# A nanobody against a Selenomonadaceae minor capsid protein

A tyrosine sits in a strand rich in acidic residues, close to a loop carrying two prolines. This is the site our nanobody faces on a minor capsid protein from Selenomonadaceae, of which the sequence may be a single domain. Every structure and binding outcome here comes from prediction, and none from experiment.

Target: MQIDVVRARARAEIERLYDGRCTIYRYVQGKAAGGENIKTREELYSDVSCRLSYDSAPAASDSDTVDTLAQDITLFLPPEADVPAGCYIVVSQAGKTQTYQNSGHPKVYFTHQEIKLDVVKDRV

Starting nanobody: QVQLVESGGGLVQPGGSLRLSCAASGFSISRAAMGWYRQAPGKQRELVARFLGMKYFAYADSVKGRFTISGDNAKNTVYLQMNSLKPEDTAVYYCNAVVLGTGSNYERESYWGQGTQVTVSS

Predicted complex (target, then binder):
Amino acid sequence: MQIDVVRARARAEIERLYDGRCTIYRYVQGKAAGGENIKTREELYSDVSCRLSYDSAPAASDSDTVDTLAQDITLFLPPEADVPAGCYIVVSQAGKTQTYQNSGHPKVYFTHQEIKLDVVKDRV
Amino acid sequence: QVQLVESGGGLVQPGGSLRLSCAASGFSISRAAMGWYRQAPGKQRELVARFLGMKYFAYADSVKGRFTISGDNAKNTVYLQMNSLKPEDTAVYYCNAVVLGTGSNYERESYWGQGTQVTVSS
Repeated sequence: MQIDVVRARARAEIERLYDGRCTIYRYVQGKAAGGENIKTREELYSDVSCRLSYDSAPAASDSDTVDTLAQDITLFLPPEADVPAGCYIVVSQAGKTQTYQNSGHPKVYFTHQEIKLDVVKDRV
Repeated sequence: QVQLVESGGGLVQPGGSLRLSCAASGFSISRAAMGWYRQAPGKQRELVARFLGMKYFAYADSVKGRFTISGDNAKNTVYLQMNSLKPEDTAVYYCNAVVLGTGSNYERESYWGQGTQVTVSS
């Protein structure tokens, strides 16, 4: 009983830091009526409160030519959200919207989870 | 012990409605990712509708505007209201829950119901 109260308070404190919103989708393989292979967009979660956080030091240090894909980018989410590998994650935070992909295994805690992200680079 | 019991499937004519129920036990639906999936013969199981903690709702494009997922905390039950049913909605519908484990590693655990048949045909 005390642990449940402590967990709820800790979760509420972390969630007060959530100033972003994200939508998470993936493509799943299926078959069309004629039997041909197709990929269908599957939206797993929509407009979820979240927080995007960057590694505080090295990425800001020197050459502006350093690829931002090397930054350590972490997404904070509710811990119940199961996000399979290879999802696309659209995050809006601080007036900026950008698409990422998750990579690696999340760290899951009773209050939140931490998902490592890579920036998806659009080609023109 | 986690259990999910679906009900409410059946045979219905095109344009009709059904409400599916998923009675959950062993966890609170307010602390889970709850969803409805469906599988038609010869097809892969697909996500129909989902919510996270009774807050963040997502729907397959094919059912938006026709289907509504909801929950009742007092009954610990998840619903799928299906309106304007079409023959392509014919499938076995499965309730799914993703629940945070209580062990020291907090592994998420996925649970499935046995499914309920929905058939839309004249």

Numbering runs sequentially along each chain, without an antibody scheme. At the start, the binder's CDR2 and framework L47 lie along the target's stretch from E42 to S49, with binder R50 hydrogen-bonded to that tyrosine, Y45. CDR3 covers the target's loop from P79 to D82 and the patch from V108 to F110.

Each variant changes the binder and is compared with the reference, the best design so far.

## V98K

How does V98K look for binding?

Result: Poor; predicted binding deteriorates sharply.

In CDR3, V98 only grazes target E80 and D82. Lysine might seem a natural partner for these acids, but it rests against D82 without forming a salt bridge. Perhaps its charge is partly buried with too little compensation. We keep valine.

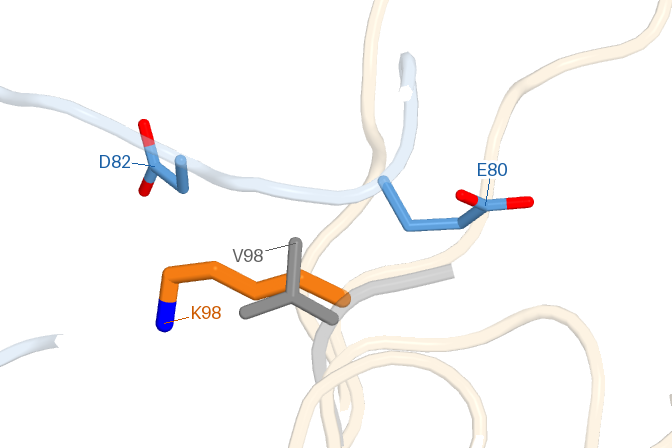
V98K beside target E80 and D82, with the old side chain gray, the new one orange and target residues blue. Here and below, any dashes link polar atoms that lie close in one sampled model; the discussion ignores those that don't recur across predictions.

## Y56R

Does Y56R render the binder less effective?

Result: Yes, far less effective in the prediction.

The CDR2 tyrosine lies against target V48 and S49. With arginine, the complex cannot be modelled reliably, so we have no new contacts to read. A long, positive side chain may be ill suited to this partly nonpolar spot. Tyrosine stays.

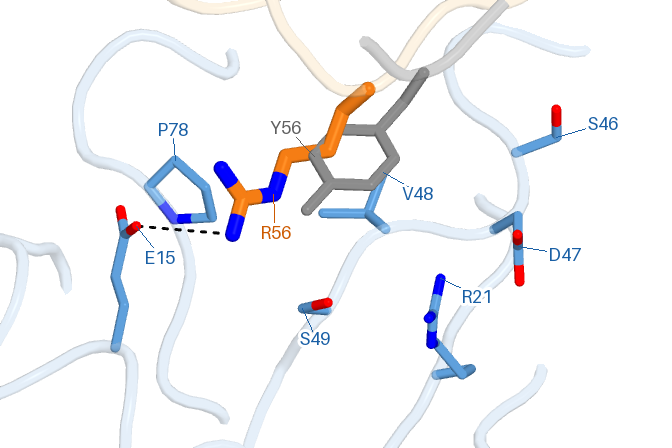
Y56R with target residues including R21, D47, V48 and S49.

## R108E

Does R108E make a better or a worse binder?

Result: A much worse binder, as modelled.

R108 in CDR3 hydrogen-bonds to target Q113 and the backbone of P79 and A81, while lying against E80 and D82. The glutamate variant has no dependable placement. Glutamate cannot donate those hydrogen bonds and would bring negative charge to an acidic loop, both plausible costs. The reference stands.

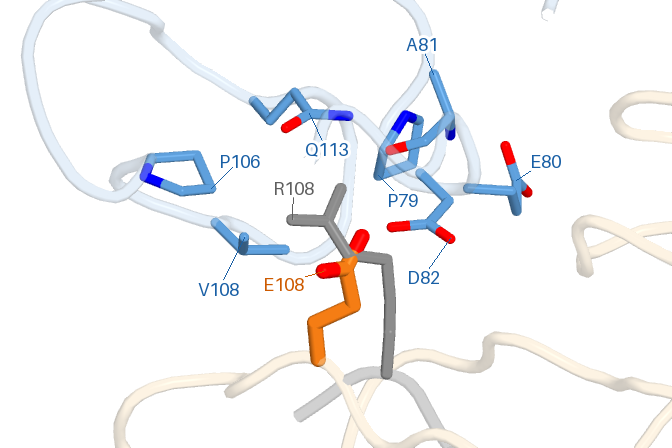
R108E with the target's P79 to D82 loop and Q113.

## L100R

Say we put L100R into the binder. Gain, loss or no real change?

Result: A large predicted loss.

L100 in CDR3 nestles against target P79 and F110, a nonpolar pair. Arginine keeps P79, leaves F110 and hydrogen-bonds to the backbone of Y109, while binder V98 settles against target D82. The new bond apparently cannot pay for putting a charge on a greasy surface. We retain leucine.

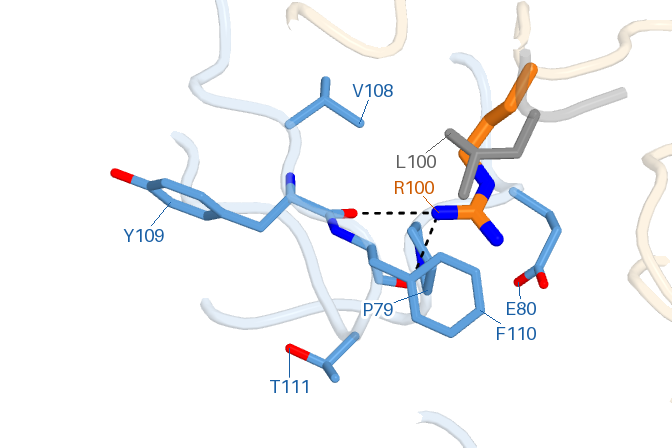
L100R near target P79, Y109 and F110.

## Y56S

Gain, loss or no change from Y56S?

Result: Essentially no change in predicted binding.

Serine gives up the tyrosine's contact with target S49, but keeps V48 and hydrogen-bonds to the backbone of D47. Binder L52 also reaches V48. So the ring is dispensable, which suggests that arginine's trouble here came from its own charge or length. With nothing gained, Y56 remains.

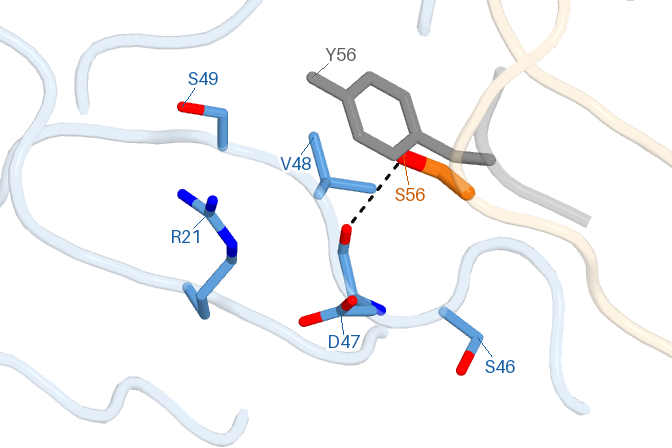
Y56S alongside target D47, V48 and S49.

## R108L

True or false: relative to the reference, R108L would favor binding.

Result: False; it is predicted to disfavor binding strongly.

Leucine cannot reproduce the arginine's hydrogen bonds to target P79, A81 and Q113, and no trustworthy complex emerges. Since leucine is uncharged, repulsion cannot be the whole story at this position. The starting design seems to depend on what arginine provides, and we keep it.

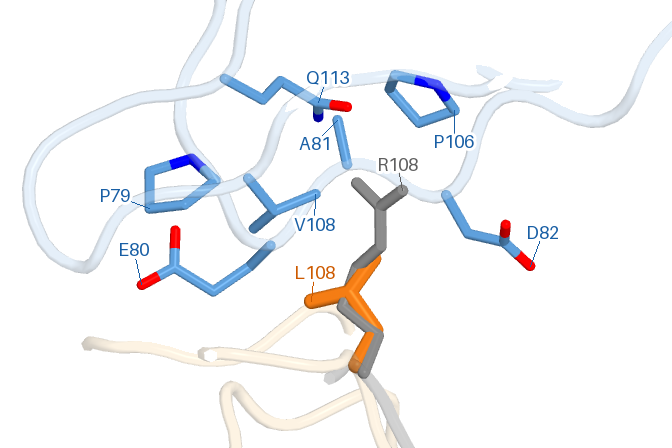
R108L in the starting design, with target P79 to D82 and Q113.

## F57R, A58G and N105Y

How do F57R, A58G and N105Y look together?

Result: Promising; predicted binding improves.

In CDR2, F57 has only a glancing contact with target S46, whereas R57 pairs with it backbone to backbone. A58 presses on target E43 and Y45, while G58 only brushes E43, L44 and Y45. In CDR3, position 105 skims target V108 both before and after.

The neighbors change too. Binder Y59 gains a main-chain hydrogen bond with target E43, binder R50 meets target L44, and framework D61 forms a salt bridge with target R41. Removing alanine's methyl group may let the backbones draw closer, but we cannot credit any one substitution. All three enter the new reference.

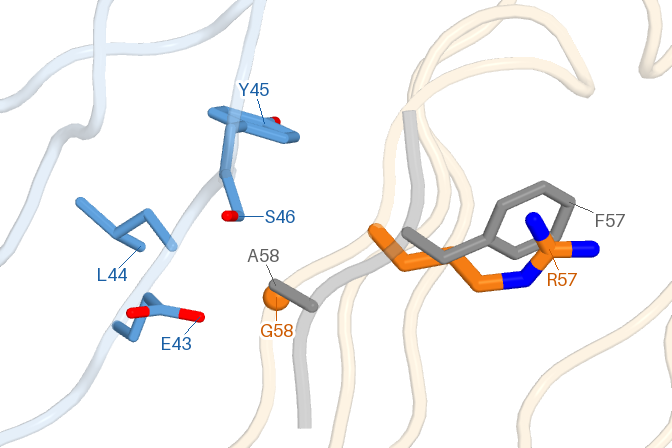
A58G and F57R along target E43, L44, Y45 and S46.

## L100F

Does L100F make the binder less effective?

Result: Yes, predicted binding is weaker.

Phenylalanine keeps target P79 but trades F110 for E80 and V108. Binder R57 gains a backbone hydrogen bond to target S46, yet binder L47, L52 and R108 lose their packing with target L44, P78 and E80, respectively. The rigid ring may nudge the whole nanobody out of its fit. Leucine stays.

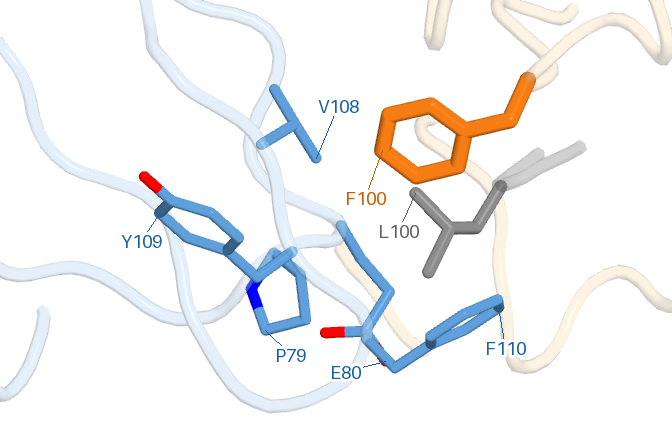
L100F among target P79, E80, V108 and F110.

## G58Y

Would you expect a better or a worse binder from G58Y?

Result: A far worse one, by prediction.

G58 sits close to target E43, L44 and Y45, between binder residues that bond to the target's backbone. With tyrosine, the model finds no convincing arrangement. Alanine fits here in the starting design, but a large ring probably holds the chains apart. We keep glycine.

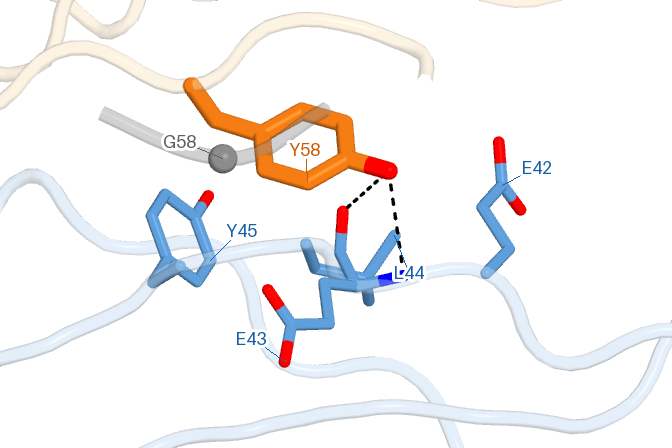
G58Y facing target E42 to Y45.

## L100M

Suppose we introduce L100M. Gain, loss or no real change?

Result: No real change is predicted.

Methionine holds target P79 and exchanges F110 for V108, while binder D61 adds a main-chain hydrogen bond with target R41. Leaving F110 therefore need not be costly. What methionine shares with leucine, and arginine and phenylalanine lack, is a side chain both nonpolar and flexible. The reference keeps L100.

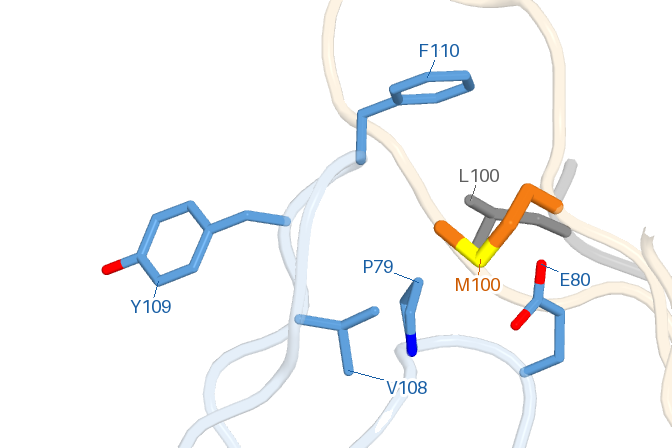
L100M near target P79, V108 and F110.

## Y59W, L100Y and Y105V

Gain, loss or no change from Y59W, L100Y and Y105V combined?

Result: A large loss in computed binding.

W59 preserves the main-chain bond to target E43, and V105 grazes target V108 much as tyrosine does. Y100 swaps target F110 for E80. Binder L52 loses target P78 and binder Y56 loses target S49, although a like-charge approach between binder K64 and target R41 also disappears. The ring at 100 is a suspect, given L100F, but its effect is not isolated. None is retained.

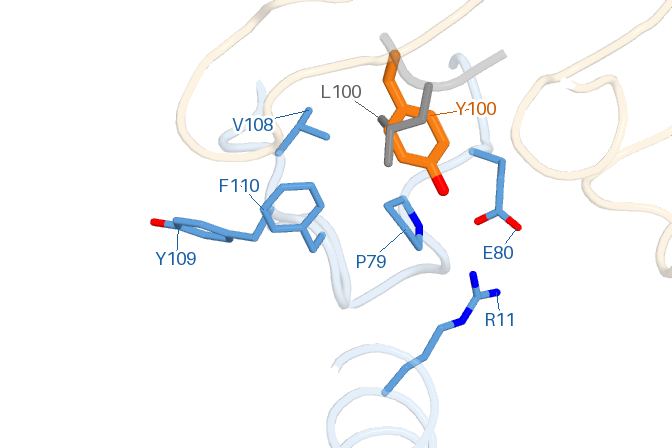
L100Y with target residues including P79, E80 and F110.

## L52H, Y59V and V98M

True or false: L52H, Y59V and V98M together would favor binding.

Result: False; the prediction heavily disfavors them.

In the reference, L52 in CDR2 fits among target Y45, P78, E80 and A81. Binder Y59 bonds to the backbone of target E43, and binder V98 rests on target D82. The variant cannot be placed with confidence. Polar histidine may suit the leucine's niche poorly, and valine or methionine could also contribute. We discard all three.

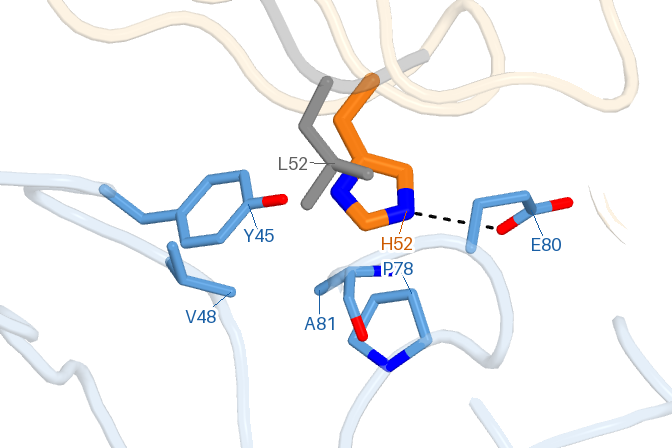
L52H amid target Y45, V48, P78, E80 and A81.

## G53L

How does G53L look for binding?

Result: Promising; the model predicts an improvement.

G53 in CDR2 makes no consistent contact with the target. Leucine reaches target P78 and E80, taking over the P78 contact from binder L52, and binder D61 gains a main-chain bond with target R41. The likely benefit is nonpolar cover for the proline ring and the glutamate's carbon chain. This variant becomes the reference.

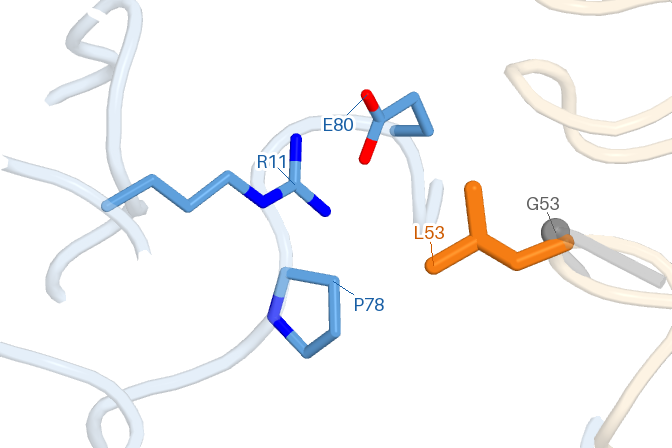
G53L near target R11, P78 and E80.

## L53F, Y56W and Y105K

Do L53F, Y56W and Y105K leave the binder less effective?

Result: Yes, less effective as computed.

F53 touches target P78 and E80, just as leucine does. W56 keeps the tyrosine's current partners, target D47 and V48, and adds S49 and a hydrogen bond to D47's backbone. Position 105 has no lasting contact either way.

Binder L52 regains target P78, and binder R57 adds a backbone bond to target S46. However, binder L47 loses its backbone bond to target E42, and binder R50 leaves target L44. Larger rings may gain locally while loosening the fit further along, though we cannot assign the blame. The reference is unchanged.

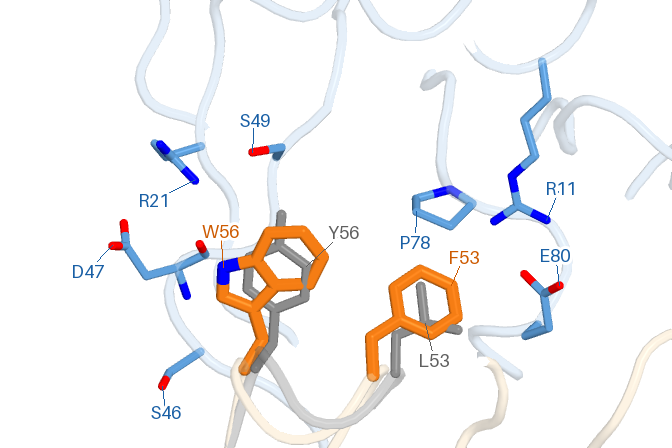
Y56W and L53F with target residues including D47, S49, P78 and E80.

## V99I

Does V99I give a better or a worse binder?

Result: Neither; predicted binding stays comparable.

Neither valine nor isoleucine at this CDR3 position engages the target steadily, so the extra carbon has little to offer. V99 stays.

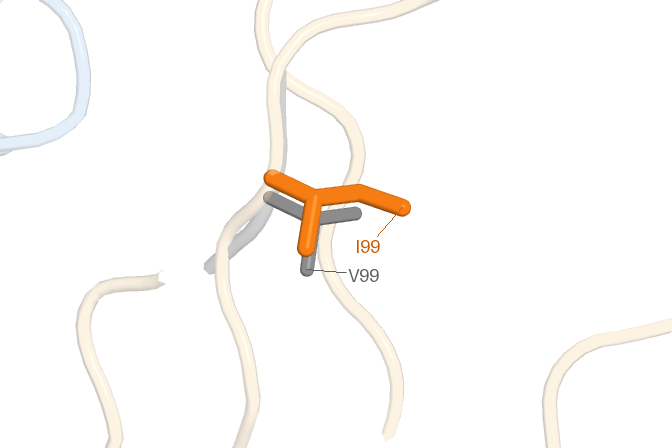
V99I, with no target residue close enough to draw.

## M54L

Say we make M54L. Gain, loss or no real change?

Result: No real change in modelled binding.

Although it follows L53 in CDR2, position 54 has no persistent target contact as methionine or leucine. Being next to a contact residue does not put a side chain in the interface. We keep M54.

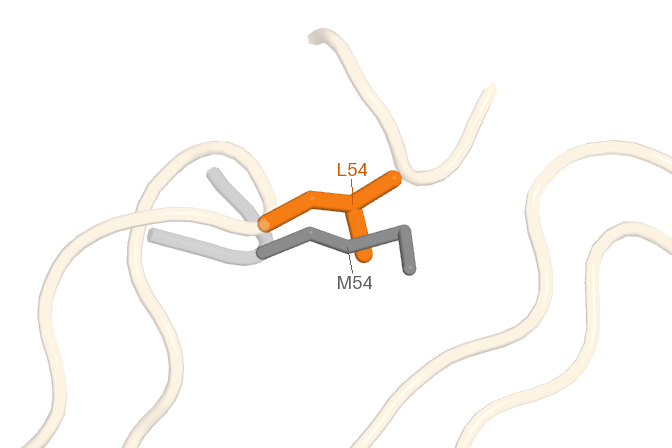
M54L, with no target residue within drawing range.

## R108L in the current reference

Gain, loss or no change from R108L now?

Result: Essentially no predicted change.

Leucine gives up the hydrogen bonds to target P79, A81 and Q113, but lies against E80 and D82. Binder G58 gains a main-chain bond with target L44, while binder D61 loses its own with target R41.

Recall how costly this substitution is in the starting design. The contacts added since, mostly around CDR2, may now hold the complex without the arginine. A residue's importance depends on the rest of the interface. R108 is retained.

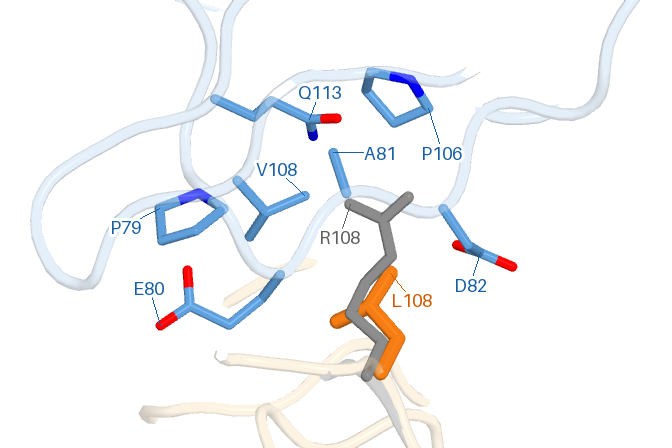
R108L in the later reference, with target P79 to D82 and Q113.

## The resulting design

The best design overall carries G53L, F57R, A58G and N105Y. It is predicted to bind far better than the start, with a confidently modelled interface.

Final nanobody: QVQLVESGGGLVQPGGSLRLSCAASGFSISRAAMGWYRQAPGKQRELVARFLLMKYRGYADSVKGRFTISGDNAKNTVYLQMNSLKPEDTAVYYCNAVVLGTGSYYERESYWGQGTQVTVSS

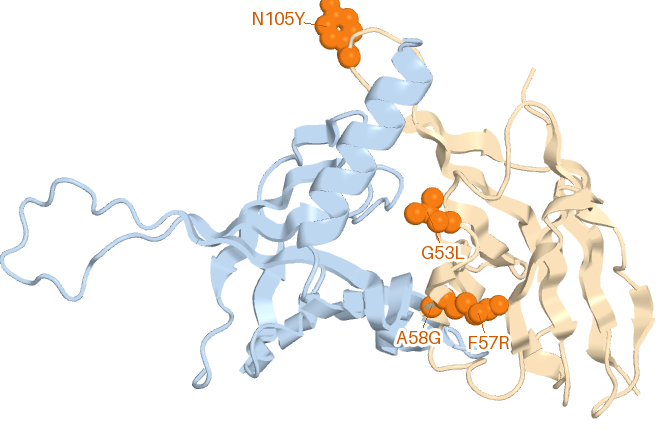
The final complex, target pale blue and binder pale orange, with side chains that differ from the start as orange spheres.

## What does this target want?

The predictions favor backbone pairing along the target's strand: binder L47 with target E42, R57 with S46, Y59 with E43, and D61 with R41. They favor a small residue at binder position 58 in the middle of this run. Binder R50 hydrogen-bonds to target Y45, while binder D61 and K64 form salt bridges with target R41 and E43, though none of these three is varied.

Around target P78, P79 and F110, they favor medium-sized nonpolar side chains: leucine at binder positions 52 and 53, and leucine or methionine at 100, with binder Y106 covering target Y109 and F110. Arginine at binder 108 suits the acidic loop, although leucine does about as well in the improved design. Binder position 56 accepts tyrosine or serine, and conservative swaps at 54 and 99 matter little.

The predictions disfavor a bulky ring at binder 58 or 100, glutamate at 108, arginine at 56 or 100, and lysine at 98. Even on this acidic surface, positive charge is not automatically rewarded.